# Nanobody design against the rRNA maturation RNase YbeY

Target, YbeY: MKYGSVIVTEKKLEAYKKETAALVRRFLRLMGENDGYVEIYLVGNKFMEKNVLSFPAPNDVPRPDIKGKMLGEVYLNPIYIKSKKENFKYMLIHGLLHLLGYDHKRKTDRIVMEQKENELLVLLLDRQHPKKGKRT

Starting nanobody, numbered sequentially along the chain: QVQLQESGGGLVQAGGSLRLSCAGSGRSLSDWLFAWFRQAPGKEREFVSSIGVIAGYTVYRDSVKGRFTIARDNAANAVYLQMNSLKPEDTAVYYCAAQEAGTRNYYWGQGTQVTVSS

Structure prediction before any mutation:
């Protein structure tokens, strides 16, 4: 697979694996990262009490163990996300955008990132009624 | 402020072992990534090993696989590198590195010298 891997760390998280892999593949295609690799860890609360952590691949040090265009790692906790009534797909998109260099430290950067998150969330959720041509 | 301090280096004969430690201070690093790098005289700093937030996820430079083991202890805010079957080519200053989520930069320790004599 060209998009990397989804590693399930607890049996109860297996139900999220296929959805995560599909969303990552679509995300990378939509963002033009067809040669990109990501590693996604599906984790529970015993490993982290947060929704998502992203670690973009460092720019300035060699990693000869990585083949292709390694973008980084995302740790995603579906149990925490559900418990906080947050959107799983939104949090995954948020984590993936960090790997591509988006951030939200400055107000202008936050606005750009949120716009992209909303655009991608719409595109990824509109799988039942795909449309061609018309722009709104 | 986050600081990393390596220890455990020294002089050892070929075939010997050393255990490097890296103590983090300033704040908890339990959700950070850790790595070990090394730099021999006249060479660029090179990756040795890394460990993810989940302790079972480890990566090794091919030349150290089977000889070196990275581990983390979040309660001690520390990471370790157990180095076995040391060779003269392992001689270098070893650096601990840590990456905070959302960033592309490492925090670096000061380094610890490892010298392997034949």
């Amino acid at each position: 697979m060209k998009y990397g891997s989804v590693i399930v760390t607890e049996k109860k998280l297996e139900a999220y694996k296929k959805e995560t892999a599909a969303l990552v593949r679509r995300f990378l295609r939509l963002m033009g990262e067809n040669d990109g690799y990501v590693e996604i860890y599906l984790v529970g609360n015993k490993f982290m009490e947060k929704n998502v952590l992203s670690f973009p691949a460092p720019n300035d040090v060699p990693r000869p163990d990585i083949k292709g265009k390694m973008l980084g790692e995302v740790y995603l906790n579906p149990i925490y996300i559900k418990s906080k009534k947050e959107n799983f797909k939104y949090m995954l998109i948020h984590g993936l955008l960090h790997l591509l260099g988006y951030d939200h430290k400055r107000k202008t950067d936050r606005i750009v990132m949120e716009q992209k998150e909303n655009e991608l969330l719409v595109l990824l959720l509109d799988r039942q009624h795909p449309k061609k041509g018309k722009r709104t | 402020q986050v600081q990393l301090q390596e220890s455990g280096g020294g002089l050892v004969q070929a075939g010997g072992s050393l255990r490097l430690s890296c103590a983090g201070s300033g704040r908890s690093l339990s959700d950070w990534l850790f790595a070990w790098f090394r730099q021999a005289p006249g060479k660029e700093r090179e990756f040795v090993s890394s460990i993810g937030v989940i302790a079972g996820y480890t990566v090794y430079r091919d030349s150290v696989k089977g000889r070196f083991t990275i581990a983390r202890d979040n309660a001690a805010n520390a990471v370790y590198l157990q180095m076995n079957s040391l060779k003269p080519e392992d001689t270098a200053v070893y650096y601990c590195a840590a990456q905070e989520a959302g960033t592309r930069n490492y925090y670096w320790g000061q380094g610890t010298q490892v010298t392997v004599s034949s």

All binding outcomes here come from scoring the interfaces of predicted structures, so neither structures nor outcomes are measured.

## CDR3 and target residues 54–59

Round 1 puts leucine in place of the binder's Arg104, which lies against target Pro56 and hydrogen-bonds to Asn59 and the backbone of Ala57 and Leu99. Predicted binding is greatly reduced, and the starting design remains the parent sequence, the one each round builds on. The variant cannot be placed reliably on the target, plausibly because leucine's side chain cannot supply those hydrogen bonds.

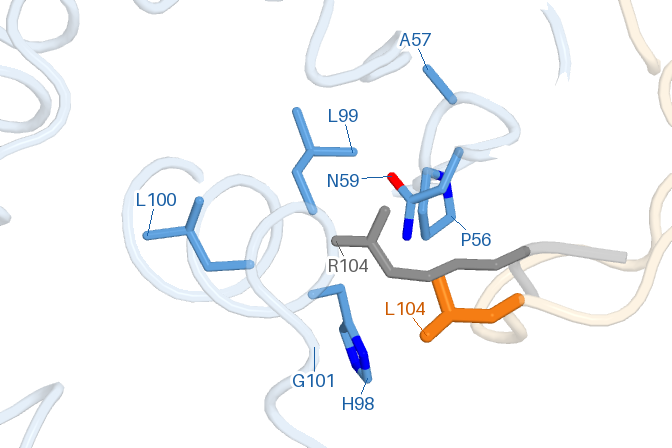
Leucine (orange) in place of Arg104 (gray), with target residues in blue, including Pro56, Ala57, Asn59 and Leu99. Each close-up shows one of several predicted models, with close polar atoms joined by dashes; a bond that most other predictions lack is treated as absent in the text.

Round 2 tries arginine in place of binder Gly102, whose backbone hydrogen-bonds to that of target Ser54. The result is a much poorer predicted binder. Arginine keeps that bond and adds packing and a hydrogen bond with target His98, while binder Phe47 loses target Arg63. These contacts do not explain so large a drop, though a positive charge may be unwelcome near target Lys105.

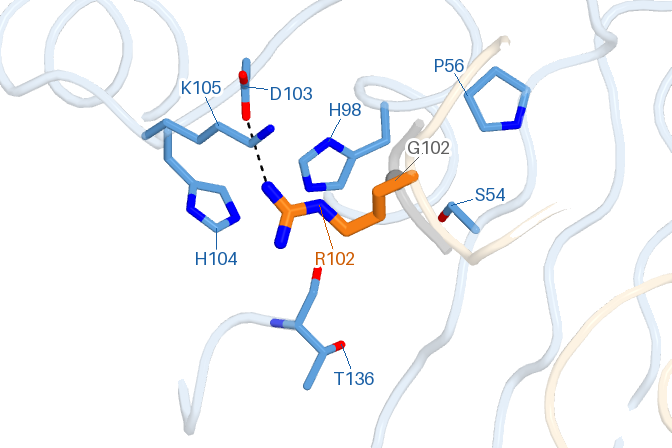
Arginine in place of Gly102, with target Ser54, His98 and Lys105.

## CDR1 and target Lys50

In round 3, methionine goes in place of binder Asp31, the salt-bridge partner of target Lys50. Predicted binding is reduced. Methionine rests against target Phe47, and binder Leu33 loses target Tyr75. The new hydrophobic contact apparently does not repay the loss of the charge pair.

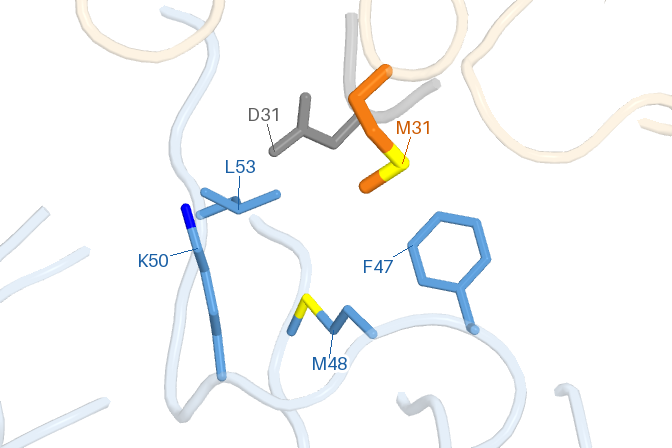
Methionine in place of Asp31, with target Phe47 and Lys50.

## CDR3 along target residues 53–61

Round 4 puts lysine in place of binder Arg104, the hydrogen-bond partner of target Ala57, Asn59 and Leu99. This makes a poorer predicted binder. Lysine touches target Pro56 and Asn59 but forms none of those bonds. Positive charge alone seems insufficient, and arginine's guanidinium group, which donates hydrogen bonds in several directions, probably matters.

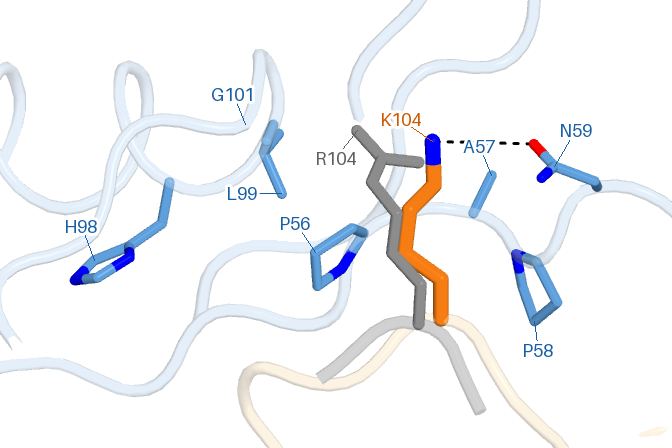
Lysine in place of Arg104, with target Pro56, Asn59 and Leu99.

Round 5 tests threonine in place of binder Tyr106, which sits against target Pro58 and Val61. Predicted binding is sharply reduced. Threonine only grazes target Pro58 and Asp60, and binder Leu33 loses target Tyr75. The short side chain probably cannot cover this stretch of loop.

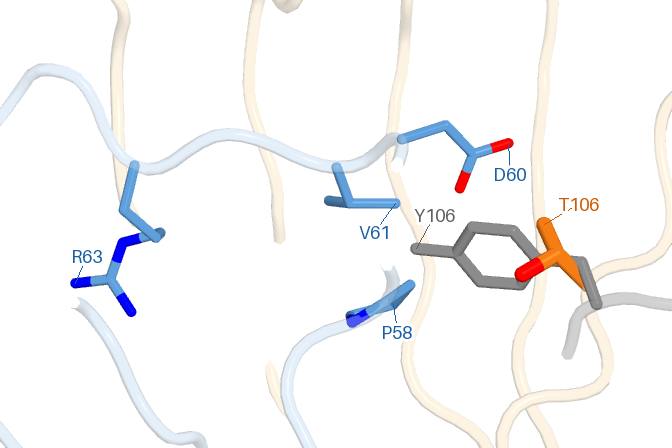
Threonine in place of Tyr106, with target Pro58, Asp60 and Val61.

In round 6, alanine stands in place of binder Gly102, the backbone partner of target Ser54. The variant is a far poorer predicted binder. No dependable model of the complex emerges, so contacts cannot explain the loss. The methyl group may disturb the loop while reaching nothing useful.

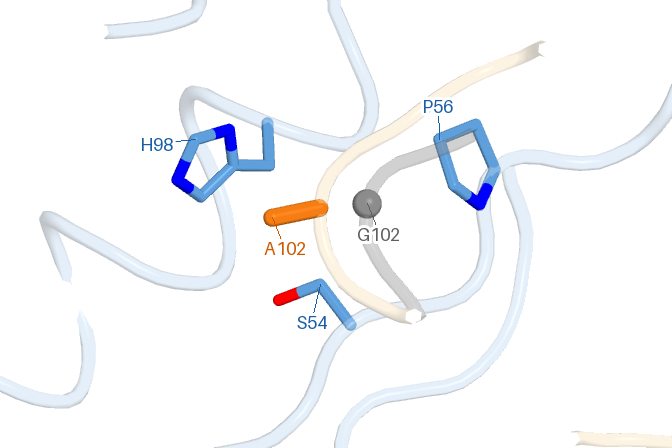
Alanine in place of Gly102, with target Ser54, Pro56 and His98.

Round 7 puts phenylalanine in place of binder Tyr106, over target Pro58 and Val61. Predicted binding is greatly reduced. The ring still meets both residues, although binder Leu33 again loses target Tyr75. Only the hydroxyl has been removed, so it appears to matter, but no hydrogen bond from it to the target shows why.

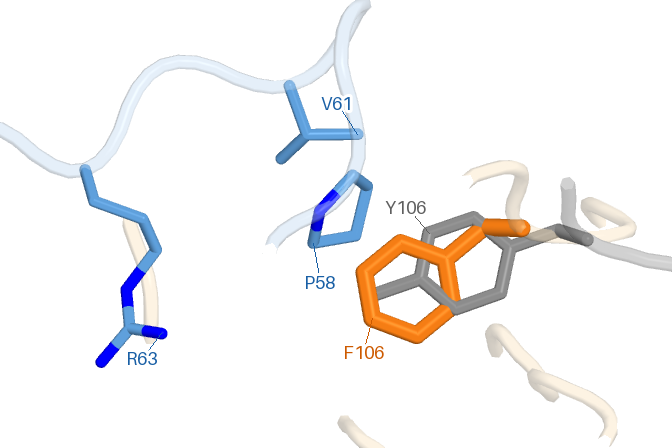
Phenylalanine in place of Tyr106, with target Pro58, Val61 and Arg63.

Round 8 tries tyrosine in place of binder Ala101, which touches target Leu53 and Phe55. A much poorer predicted binder results, and the parent sequence is still the starting design. Tyrosine meets the same residues and finds no new partner, which suggests that the space suits a small side chain.

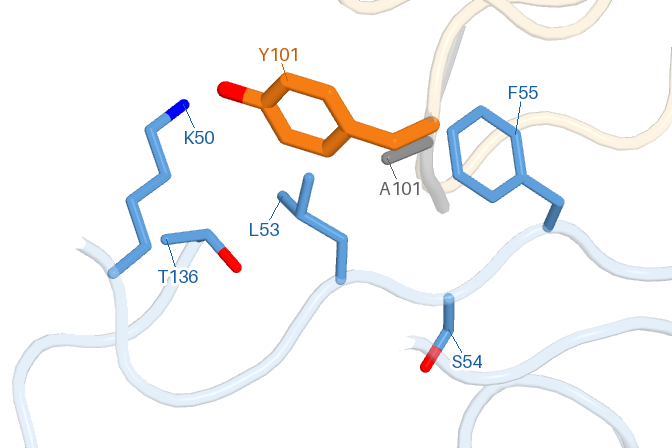
Tyrosine in place of Ala101, with target Leu53, Ser54 and Phe55.

## CDR2 and the aromatic patch

Round 9 puts leucine in place of binder Val53, which contacts target Phe55 and Tyr75 and hydrogen-bonds to the latter through its backbone. Predicted binding is improved, and the substitution enters the parent sequence. Leucine keeps those interactions and also reaches target Phe47, so its extra length may fill the aromatic patch better. In the binder's framework, Phe47 trades target Arg63 for Pro64, and Trp108 loses target Val61.

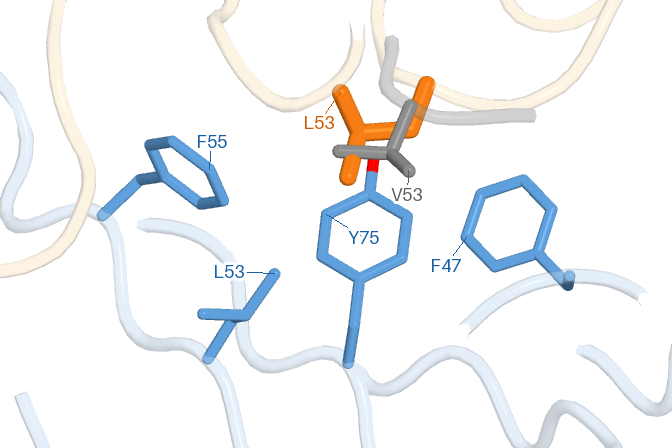
Leucine in place of Val53, with target Phe47, Phe55 and Tyr75.

## The middle of CDR3

Round 10 tests tyrosine in place of binder Gly102, whose contact is the backbone hydrogen bond with target Ser54. This is a better predicted binder and becomes the parent sequence. Tyrosine preserves that bond, lies against target Leu53, Ser54 and His98, and hydrogen-bonds to the backbone of target Val52. Binder Ala101 gives up target Leu53.

Replacing glycine may carry a cost that a neutral ring with a polar tip repays, whereas alanine and arginine do not. Those two, however, are tested only with valine at binder position 53.

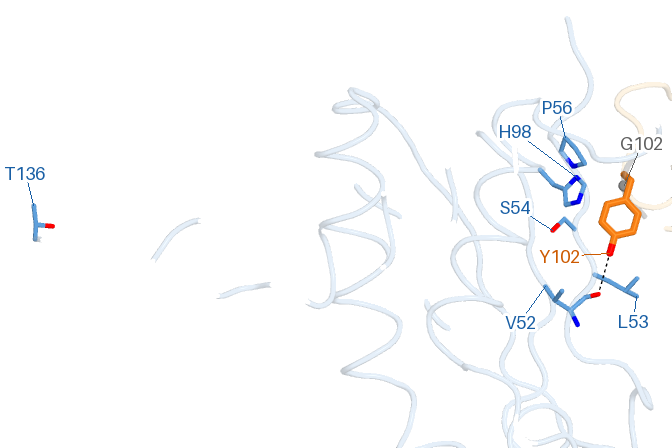
Tyrosine in place of Gly102, with target Val52, Leu53, Ser54 and His98.

In round 11, alanine goes in place of binder Thr103, which only brushes target Pro56. Predicted binding is improved, and the substitution is carried forward. Alanine has just as little contact, but other binder residues shift: Asn105 meets target Asp60, the backbone of Tyr106 hydrogen-bonds to that aspartate, and Phe37 reaches target Arg63, while Ile54 loses target Tyr41. The benefit is probably indirect, with a smaller side chain letting CDR3 settle against the target loop.

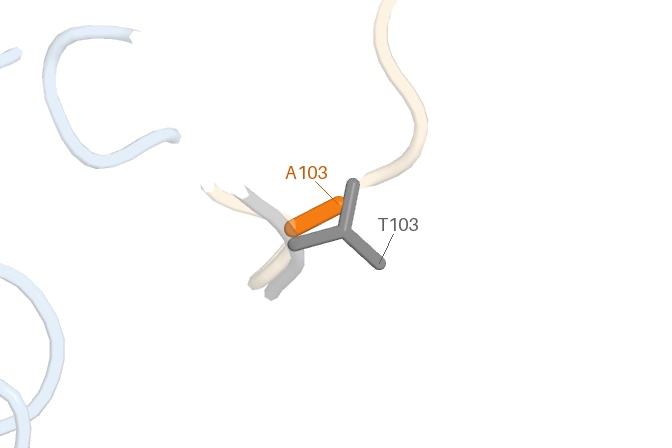
Alanine in place of Thr103, with no target residue near enough to draw.

## CDR1 beside target Phe55 and Tyr75

Round 12 puts isoleucine in place of binder Leu33, which touches target Phe55 and Tyr75. Predicted binding is essentially unchanged, so the parent sequence keeps leucine. Isoleucine holds only Phe55, while binder Ile54 regains target Tyr41. The contact between binder position 33 and target Tyr75 thus looks dispensable, and its loss is unlikely to be the main explanation for rounds 3, 5 and 7.

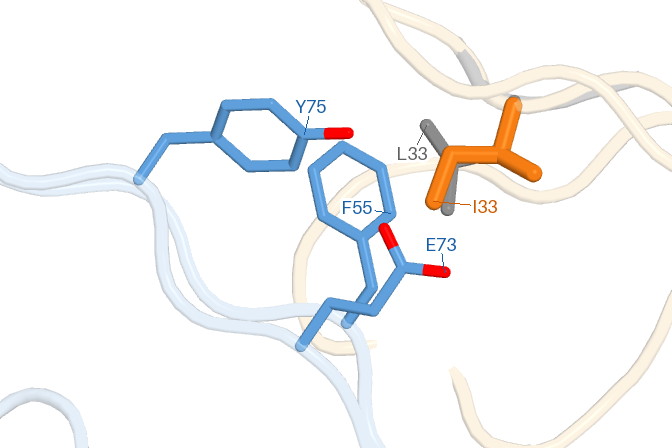
Isoleucine in place of Leu33, with target Phe55, Glu73 and Tyr75.

## CDR3 and the loop around target Asp60

Round 13 tries isoleucine in place of binder Tyr106, which now has a backbone hydrogen bond to target Asp60 as well as its contacts with Pro58 and Val61. The variant is a poorer predicted binder and is set aside. Isoleucine retains the packing but not the bond, and binder Arg104 loses a backbone hydrogen bond with target Asn59. Binder Phe37 and Phe47 both leave target Arg63 for Pro62, with Phe47 also meeting target Pro64. Together with threonine and phenylalanine, this suggests that hydrophobic contact is not enough and that the whole tyrosine helps align the loops.

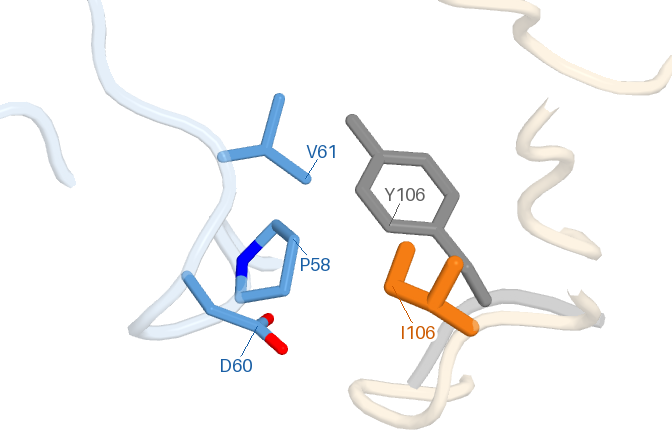
Isoleucine in place of Tyr106, with target Pro58, Asp60 and Val61.

## Hydrophobic side chains in CDR2 and CDR1

Round 14 puts valine in place of binder Ile54, which contacts target Thr9, Val43, Phe47 and Tyr75. Predicted binding stays about the same, and isoleucine is retained. Valine loses only Val43, so the remaining contacts apparently suffice.

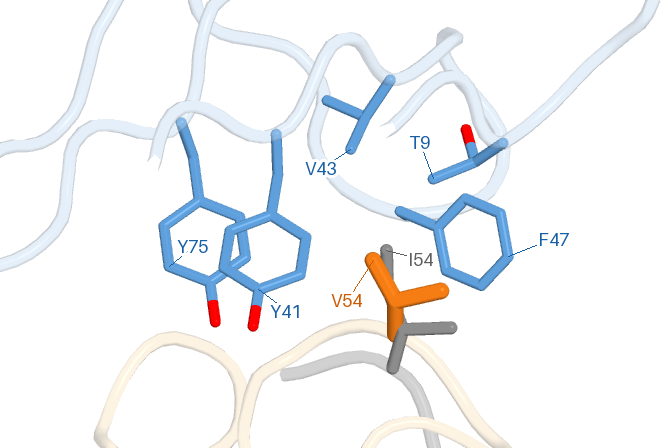
Valine in place of Ile54, with target Thr9, Val43, Phe47 and Tyr75.

Round 15 tests leucine in place of binder Phe34, which has no consistent contact with the target. The variant is neither a clearly better nor a clearly poorer predicted binder, and the parent sequence stands. Leucine also finds no lasting partner on the target, which probably explains the tolerance.

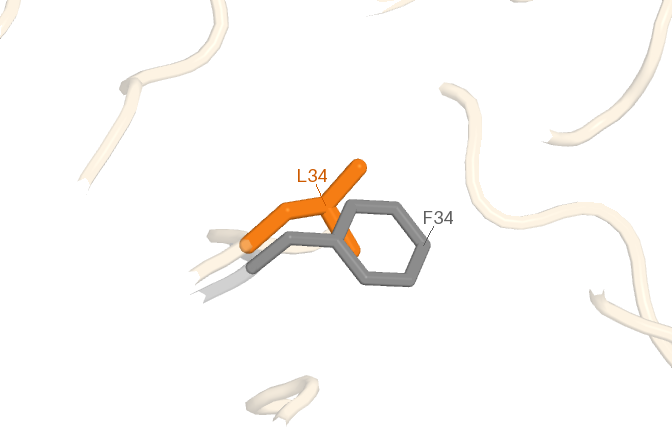
Leucine in place of Phe34, with no target residue near enough to draw.

## The whole interface

The best design is the parent sequence from round 11, with leucine in place of Val53, tyrosine in place of Gly102 and alanine in place of Thr103. It is a far better predicted binder than the starting nanobody, and its interface is modelled with confidence.

Final sequence: QVQLQESGGGLVQAGGSLRLSCAGSGRSLSDWLFAWFRQAPGKEREFVSSIGLIAGYTVYRDSVKGRFTIARDNAANAVYLQMNSLKPEDTAVYYCAAQEAYARNYYWGQGTQVTVSS

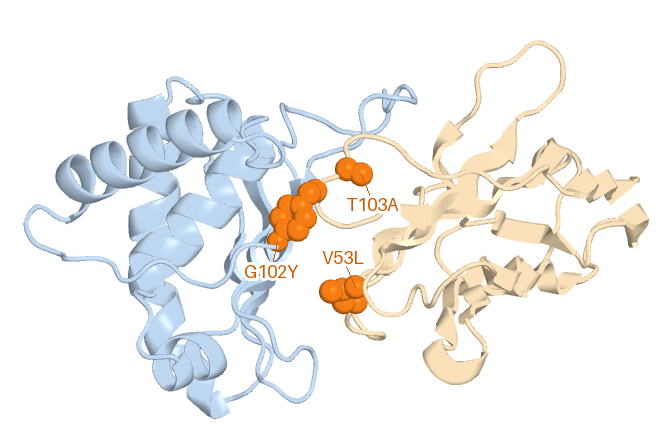
The final complex, with the target in pale blue, the binder in pale orange and the side chains that differ from the start as orange spheres.

## What YbeY wants from a binder

Around target Phe55 and Tyr75, the predictions favor aliphatic side chains. Leucine is preferred to valine at binder position 53, although its added contact with target Phe47 does not persist in the final model. Position 54 accepts isoleucine or valine, and position 33 leucine or isoleucine. Nearby, binder Asp31, paired with target Lys50, is favored over methionine.

Along target residues 52–61, the predictions favor a CDR3 that combines packing with hydrogen bonds, many involving backbone atoms. That means a small Ala101 against target Phe55, Tyr102 reaching target Val52 and His98, and a small Ala103 that seems to act through loop shape. It also means Arg104 bonding to target Asn59 and Leu99, and Tyr106 over target Pro58 and Val61.

In the binder, they argue against tyrosine's bulk at 101, alanine or arginine at 102, leucine or lysine at 104, and threonine, phenylalanine or isoleucine at 106. At 104 and 106, even conservative substitutions reduce predicted binding.